Binder substitutions against an Enterococcus PTS EIIA protein

How can a small helical binder cover a patch of methionine, phenylalanine, valine and leucine while also satisfying the hydroxyls and charges around it? That is the problem posed by this site on the PTS EIIA type-1 domain-containing protein from Enterococcus.

Target sequence: MLFSKKIKYIKAPATGTIIPIEQIPDTVFSAKMMGNGFAIANHNGKVYSPVTGIVQTIFSTKHAIVIKTKNGPDILIHMGIDTVDLNGVPFKLTVKNNQQIKTGDLLAVMDLAKLKEYDKEDMIIVILVDMQEGDILESFKIIEYGENVFRL

Starting binder, 76 residues: MEIEDVRELVGDRESRNEKDLYKIKDLFNMSEYYFKLYREAKENGDSEEIIDELLEKAQEYDKLYRAMLYIYKHGL

Backbone model:
């Protein structure tokens, strides 16, 4: 039974505090309208890949990235809340479309001072696209990027 | 779906990027294309492997379409 095990965990995309999806201050996220997930708060703006896969979509607004995984859900990484309208100003991406990436690879750097200037939440939100299964391992825990935080 | 349908769904937003709106359109159209192939494969009695593959592709495009549309539509 154990011999066909697929990876069952999503890693933390940043060092910070794990926030349950239900606590994200936006209903589209907290109601899981795009899928289950979690957020990281109190981070330093460096965003690392929570999975191994291929960069499928980089939004032209640079605030969100979709990663295609081989044996799991597509992963949406959304930087901040209501940040699409900032047209990429706070975000510097270090990856490009179709790039192969591994867990722990740097994806982006967020300008947290700029986000504060615009009065925007700076949580890093991870969504398992259109997947409702899974749970975070521990709520409100301080964690380092690359540690397991969400079990499928 | 045409690009004007996407513009109507998203609305008049400063964040709108024509490249991304075309991506949303393409994702929807690819989803519909694979759903059509899936329905045809079922009617034709194609192998379960082919039917399952077509459905999986259709659903993958549909999921991405909905996520991308939601982000632009709700200004996330």
């Amino acid at each position: 039974m154990l011999f066909s095990k697929k990876i069952k965990y999503i890693k933390a995309p940043a060092t910070g505090t794990i926030i349950p999806i239900e606590q994200i201050p936006d209903t589209v996220f907290s109601a899981k309208m795009m899928g289950n997930g979690f957020a990281i708060a109190n981070h330093n703006g460096k965003v690392y890949s929570p999975v191994t896969g291929i960069v499928q979509t980089i939004f032209s607004t640079k605030h969100a990235i979709v990663i295609k995984t081989k044996n799991g859900p597509d992963i949406l990484i959304h930087m901040g809340i209501d940040t699409v309208d900032l047209n990429g100003v706070p975000f510097k991406l270090t990856v490009k479309n179709n790039q192969q990436i591994k867990t722990g690879d740097l994806l982006a750097v967020m300008d947290l001072a700029k986000l504060k200037e615009y009065d925007k939440e700076d949580m890093i939100i991870v969504i398992l696209v259109d997947m409702q299964e899974g749970d975070i391992l521990e709520s409100f825990k301080i964690i380092e990027y690359g540690e397991n935080v969400f079990r499928l | 779906m045409e690009i004007e349908d996407v513009r109507e769904l998203v609305g008049d937003r400063e964040s709108r990027n024509e490249k991304d709106l075309y991506k949303i359109k393409d994702l929807f159209n690819m989803s519909e294309y694979y759903f059509k192939l899936y329905r045809e494969a079922k009617e034709n009695g194609d192998s379960e492997e082919i039917i399952d593959e077509l459905l999986e592709k259709a659903q993958e495009y549909d999921k991405l379409y909905r996520a991308m549309l939601y982000i632009y539509k709700h200004g996330l």

The starting binder meets the site mainly through helix 3, with further contacts from helix 2, the loop before it and the C-terminus. Each trial alters the best design so far, called the incumbent, and is compared with it. All structures and outcomes here are computed rather than measured, and real binding may differ.

1. What does K63L do to the interaction with the target? Prediction: It loosens the interaction. On helix 3, either side chain rests against target D130, but leucine cannot complement its charge, which may matter. Binder S15 also loses target D85, and binder N17 loses its hydrogen bond to target S60. The starting design stays.

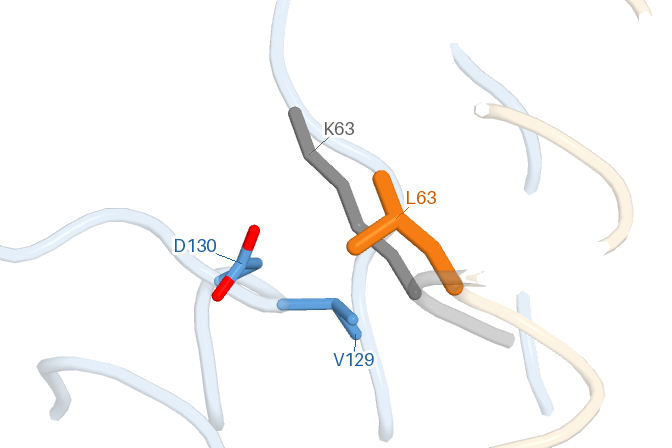
K63L beside target V129 and D130, with the old side chain gray, the new one orange and target residues blue. In every panel, a dashed line is a polar contact in that particular model; the description keeps to bonds found in a majority of the models.

2. Does E14Q leave the binder's affinity intact? Prediction: No, affinity actually increases. The loop glutamate has no steady partner, whereas glutamine grazes target V84 and D85. Removing a negative charge near D85 plausibly helps. The binder S15 and N17 contacts lost in trial 1 vanish here too, so their loss alone cannot explain that result. E14Q is carried forward.

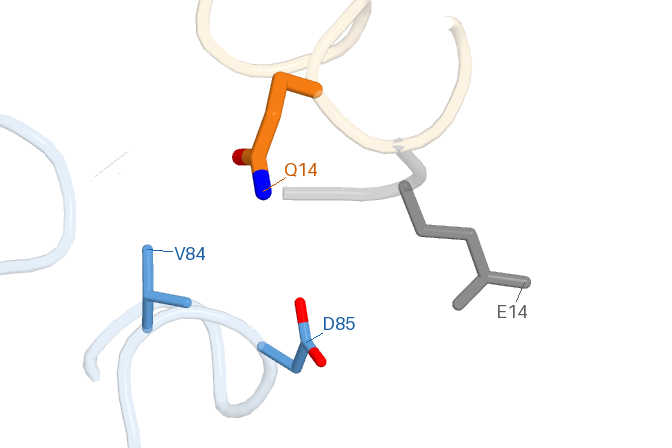
E14Q near target V84 and D85, with the old binder overlaid on the new pose.

3. Would ordering Y70T give me a better binder than I have now? Prediction: Yes, a better binder. The helix 3 tyrosine lies against target M33 and M34, while threonine keeps only M34. A smaller residue may fit more easily, though the contacts do not explain the gain. Y70T is kept.

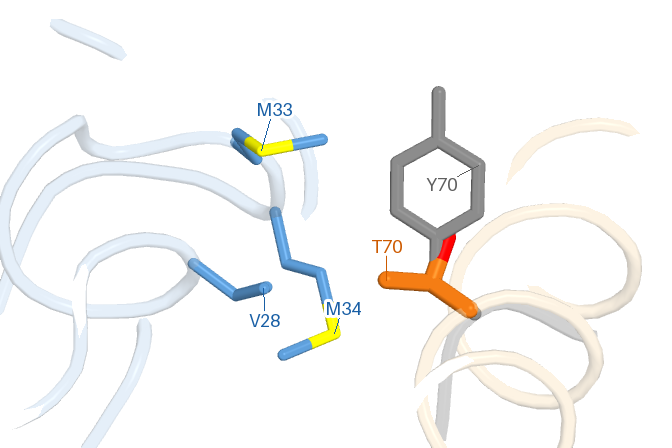
Y70T beside target V28, M33 and M34.

4. What does L64R+I71F do to the interaction? Prediction: It loosens it greatly. In the incumbent's helix 3, L64 meets target Q56 and V66, and I71 nestles among target M34, F59, L76 and H78. The variant cannot be placed reliably. Buried charge or a crowded ring could be responsible, and neither substitution is kept.

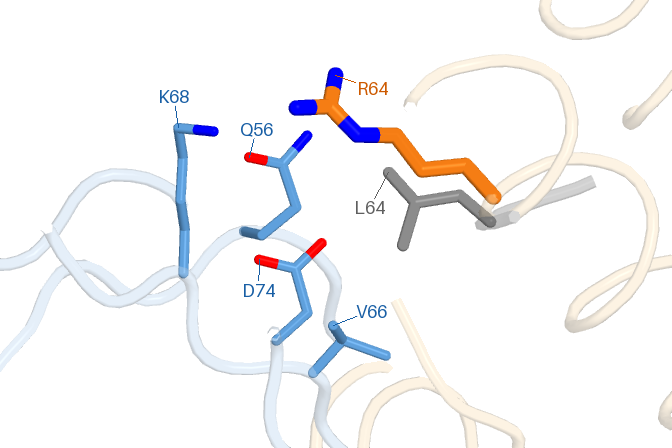
L64R overlaid on the incumbent's pose, near target Q56, V66, K68 and D74.

5. Does K23R+M68R leave affinity intact? Prediction: No, affinity drops sharply. Binder K23 on helix 2 hydrogen-bonds to target T57, and binder M68 on helix 3 covers target F59. With both arginines, the binding arrangement becomes uncertain. Charge on the hydrophobic patch is a likely cause, but M68R is not tested alone. The incumbent stands.

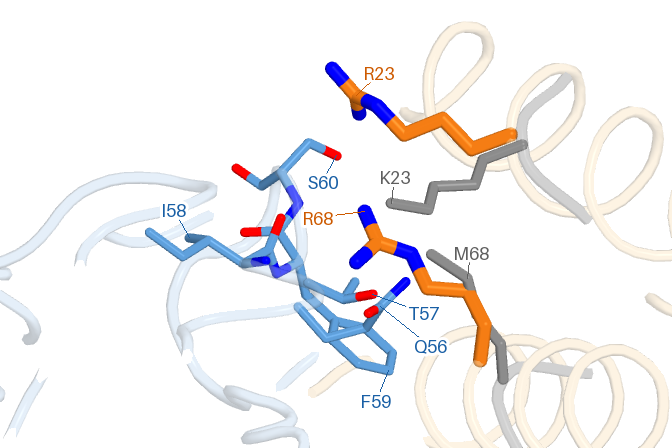
K23R+M68R overlaid on the incumbent's pose, along target Q56 through S60.

6. Would ordering A67M give me a better binder? Prediction: No, a roughly equivalent binder. The helix 3 alanine only brushes target M34 and V129, while methionine reaches target F59, V66 and L76. The cost of immobilizing a flexible side chain may offset the added packing. A67M is set aside.

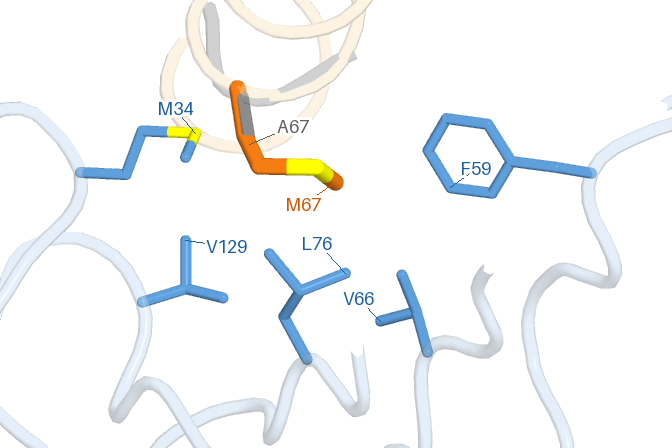
A67M among target M34, F59, V66, L76 and V129.

7. How does L76E affect the interaction? Prediction: It loosens it severely. The binder's terminal leucine sits against target V28 and F29, and its backbone hydrogen-bonds to that of target D82 and T83. Glutamate yields no dependable placement, suggesting that a carboxylate cannot replace this nonpolar anchor. Leucine stays.

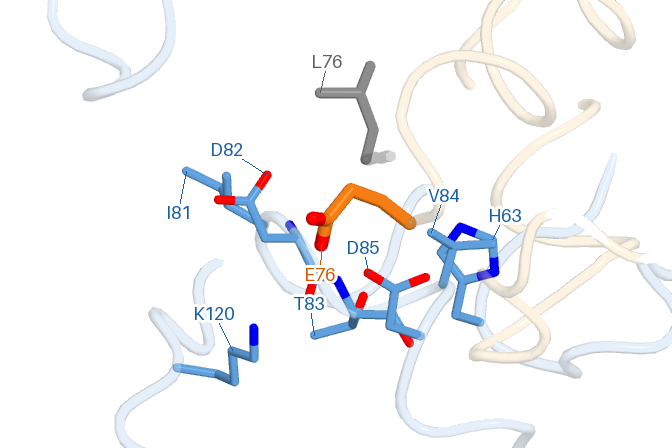
L76E overlaid on the incumbent's pose, near target H63, I81 through D85, and K120.

8. Does R16Y+A67V leave affinity intact? Prediction: No, affinity actually rises. Binder loop position 16 goes from skimming target N87 to skimming V84 and D85 as well. At binder position 67, valine turns alanine's faint contacts into packing against target L76 and V129. Binder K63 shifts from target D130 to V129 and a salt bridge with D74. Compact hydrophobic filling may help, but the credit cannot be divided. Both substitutions join the incumbent.

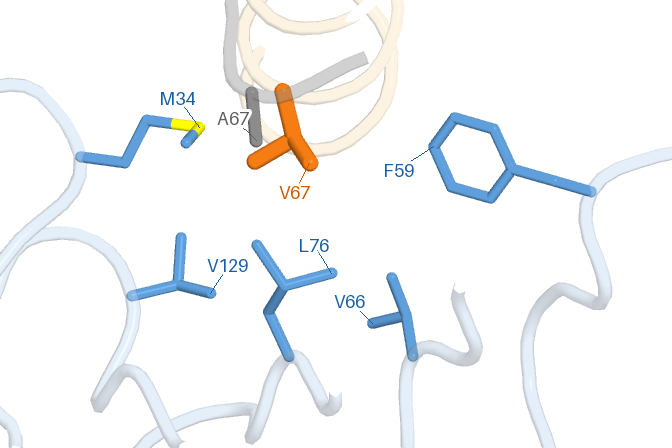
A67V among target M34, F59, V66, L76 and V129.

9. Would Y72E give me a better binder? Prediction: No, a worse binder. The helix 3 tyrosine lies across target F59 and V84, which glutamate hardly reaches. A new salt bridge from binder R13 to target D85 apparently cannot repay the lost aromatic cover. Tyrosine is retained.

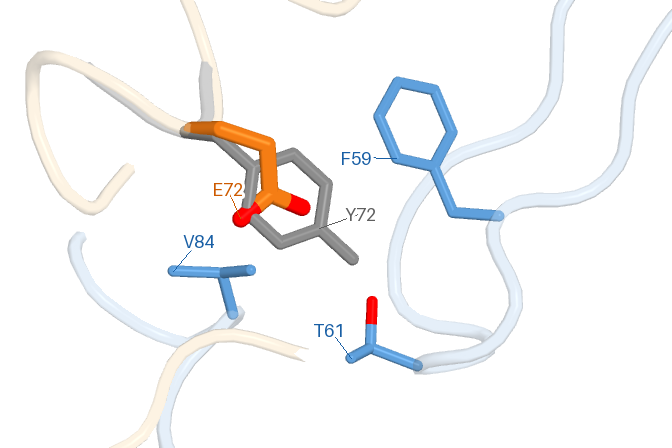
Y72E beside target F59, T61 and V84.

10. What does E60R+H74Y do to the interaction? Prediction: Nothing notable; the interaction holds. On helix 3, arginine gives up glutamate's salt bridge to target K68 and sits against that like charge, but pairs with target D74 and hydrogen-bonds to target Q56. Binder Y74 keeps histidine's contact with target V28 and adds M33. Gains and costs may cancel, and the incumbent stays.

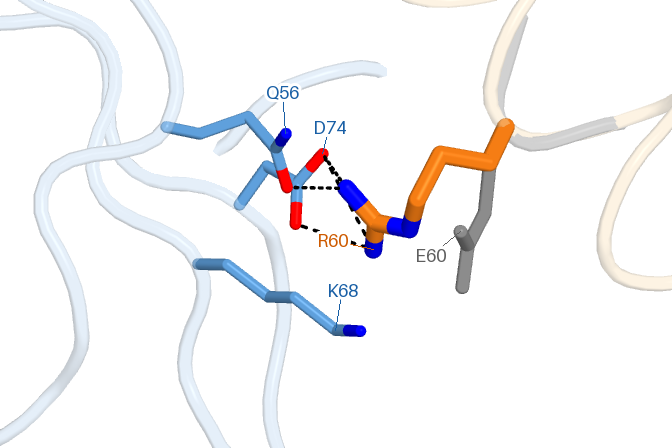
E60R near target Q56, K68 and D74.

11. Does L76E leave the present incumbent's affinity intact? Prediction: No, affinity drops steeply. The binder's terminus loses its packing with target V28 and F29 and its backbone bonds to target D82 and T83. The glutamate lies near target D85, so repulsion probably compounds the loss of the anchor. It is discarded.

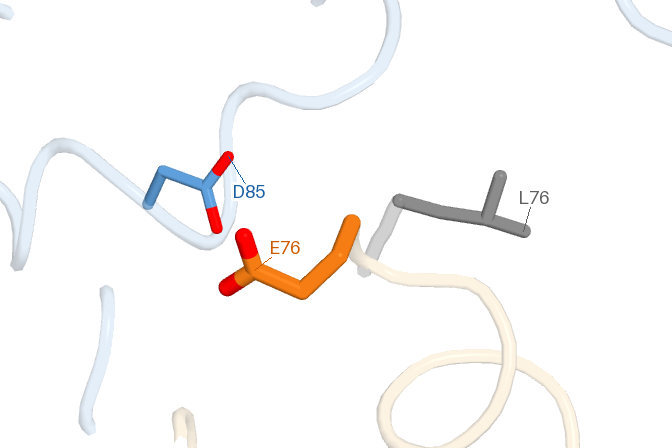
L76E near target D85, with the old binder overlaid on the new pose.

12. Would ordering D20I+E60Y give me a better binder? Prediction: No, a much worse binder. Binder D20 on helix 2 hydrogen-bonds to the side chain and backbone of target S60, whereas isoleucine merely grazes S60 and T61. Binder Y60 swaps the target K68 salt bridge for packing and a hydrogen bond with target Q56. New links from binder R13 and Y72 to target D85 and T61, respectively, seem insufficient compensation. Neither substitution is kept.

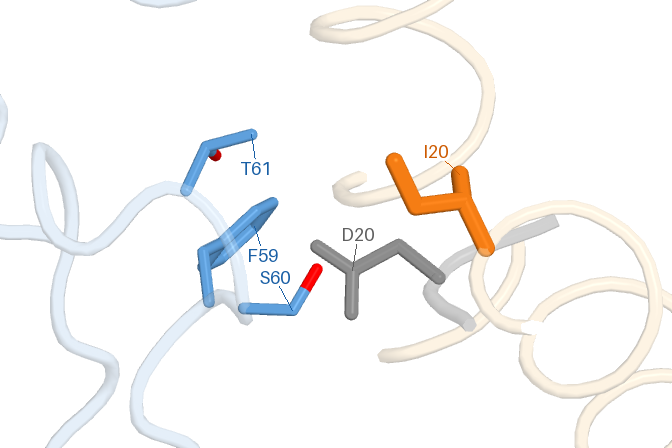
D20I beside target F59, S60 and T61.

13. What does E60D do to the interaction? Prediction: Very little; the interaction holds. The shorter acid on helix 3 preserves the salt bridge to target K68, and its closeness to the like-charged target D74 appears tolerable. The incumbent keeps glutamate.

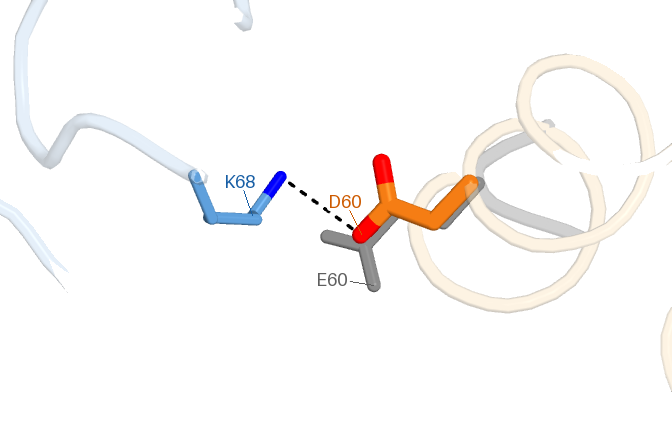
E60D beside target K68.

14. Does K19Y+D20N leave affinity intact? Prediction: No, affinity drops. On helix 2, tyrosine presses against target S60 more fully than lysine does. Asparagine still hydrogen-bonds to that serine but loses aspartate's packing and its bond to the target backbone. Together with trial 12, this suggests a preference for aspartate, though neither trial isolates it. The pair is dropped.

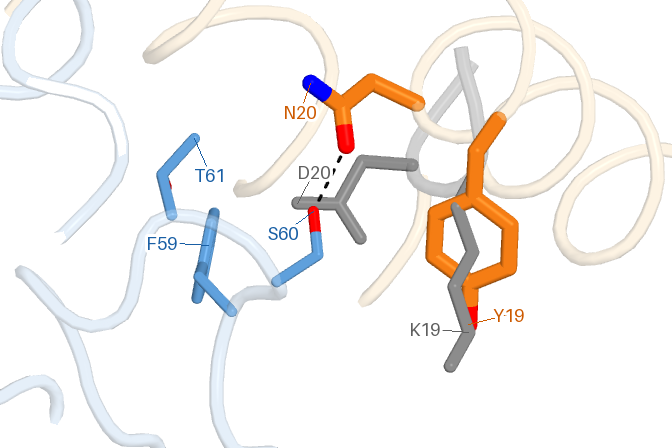
K19Y+D20N beside target F59, S60 and T61.

15. Would K23M+K63L give me a better binder? Prediction: No, a worse one. Binder position 23 has no stable target contact here as either residue. Binder L63 stays against target D74 and V129 but forfeits lysine's salt bridge, while binder D20 loses its packing and backbone bond with target S60. Either loss could contribute, and the incumbent remains.

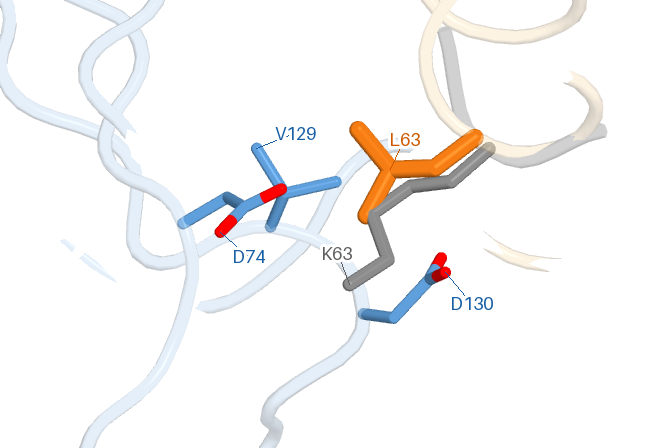
K63L near target D74, V129 and D130.

16. How does E60D+Y72F affect the interaction? Prediction: It stays about the same. Binder D60 still pairs with target K68, and binder F72 covers target F59 and V84 as tyrosine does, suggesting that the ring matters more than its hydroxyl. Binder E56 gains a salt bridge to target K68, while binder D20 loses some contact with target S60. Neither substitution is adopted.

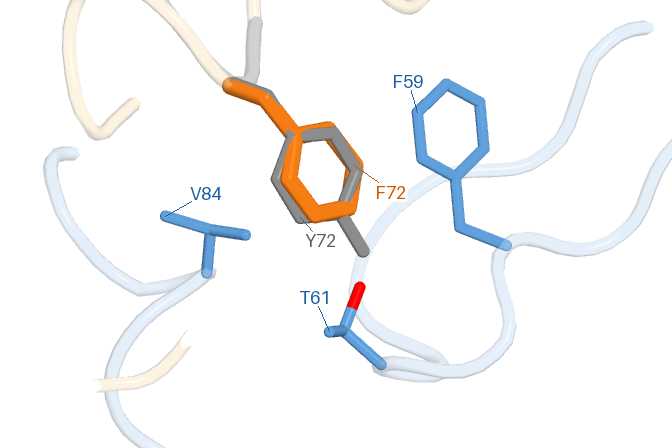
Y72F beside target F59, T61 and V84.

17. Does L27Y+K63L leave affinity intact? Prediction: No, affinity actually increases. On helix 2, tyrosine hydrogen-bonds to target T57, where leucine has no lasting contact. Binder L63 again touches target D74 and V129 without the salt bridge, and binder K23 gains hydrogen bonds to target S60 and the I58 backbone. Since K63L fares worse in trials 1 and 15, L27Y is the likelier source of the gain, though it is untested alone. Both are carried forward.

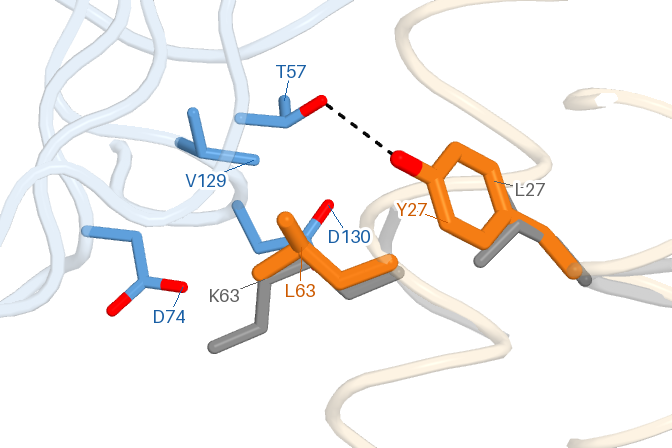
L27Y+K63L with target T57, D74, V129 and D130.

18. Would ordering E60Y+L63H give me a better binder? Prediction: No, a far worse binder. Binder E60 now rests on target Q56, and tyrosine adds a hydrogen bond there and contact with target K68. Binder H63 keeps target V129 but leaves D74 to hydrogen-bond with D130, and binder V67 gains target M34. However, binder N17 loses its bond to target N87, and binder K23 its bonds to target I58 and S60. Those losses may outweigh the local gains. The incumbent stands.

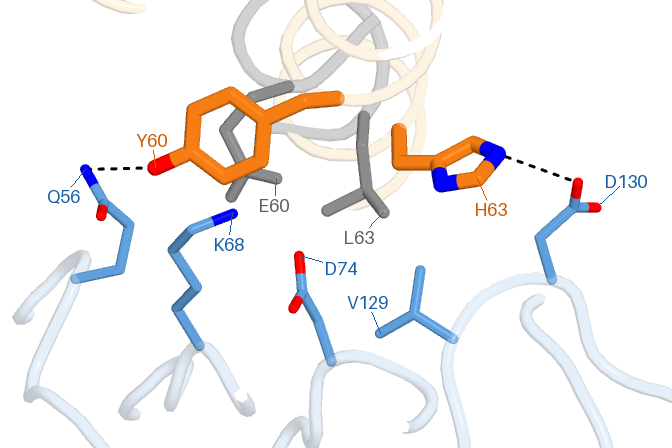
E60Y+L63H with target Q56, K68, D74, V129 and D130.

19. What does N17Q do to the interaction? Prediction: It loosens it. The loop asparagine fits against target S60 and T61 and hydrogen-bonds to target N87, while glutamine finds no consistent partner. Binder D20 also loses its packing with target F59 and S60 and its bond to the S60 backbone. The extra methylene seems to upset a closely spaced polar network, and asparagine stays.

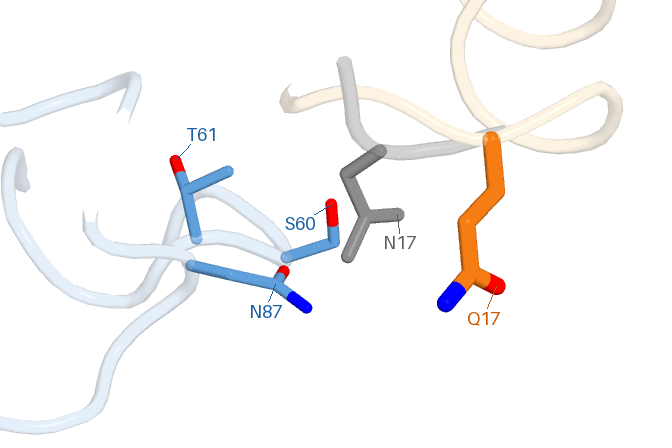
N17Q near target S60, T61 and N87.

Which design comes out best? The incumbent from trial 17, carrying E14Q+R16Y+L27Y+K63L+A67V+Y70T, is predicted to be far better than the start, with a confidently modelled interface.

Final sequence: MEIEDVRELVGDRQSYNEKDLYKIKDYFNMSEYYFKLYREAKENGDSEEIIDELLEKAQEYDLLYRVMLTIYKHGL

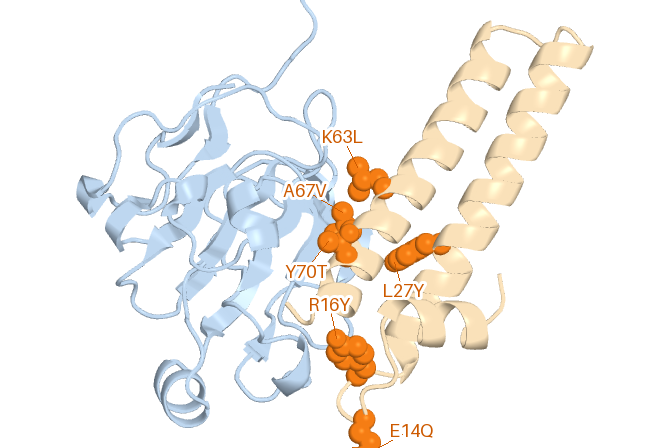
The final complex, with the target pale blue, the binder pale orange and side chains that differ from the start as orange spheres.

What does this target want from a binder? The predictions favor a nonpolar face on helix 3: binder L64 by target V66, a compact V67 by target L76 and V129, M68 and I71 around target F59, and an aromatic residue at 72 over target F59 and V84. Threonine is preferred to tyrosine at binder position 70. The binder's terminal leucine belongs against target V28 and F29, with its backbone paired to target D82 and T83.

Around that core, the predictions favor well-placed hydrogen bonds from binder N17, D20, K23 and Y27 to target T57, I58, S60 and N87, and a neutral residue at binder position 14. Binder position 60 accepts either acid, while the choice at 63 depends on the accompanying substitutions. The predictions argue against glutamate at binder positions 72 and 76 and a longer amide at 17. On the evidence of paired substitutions only, they also discourage arginine at 64 or 68, phenylalanine at 71, tyrosine at 60, and replacing the binder's D20.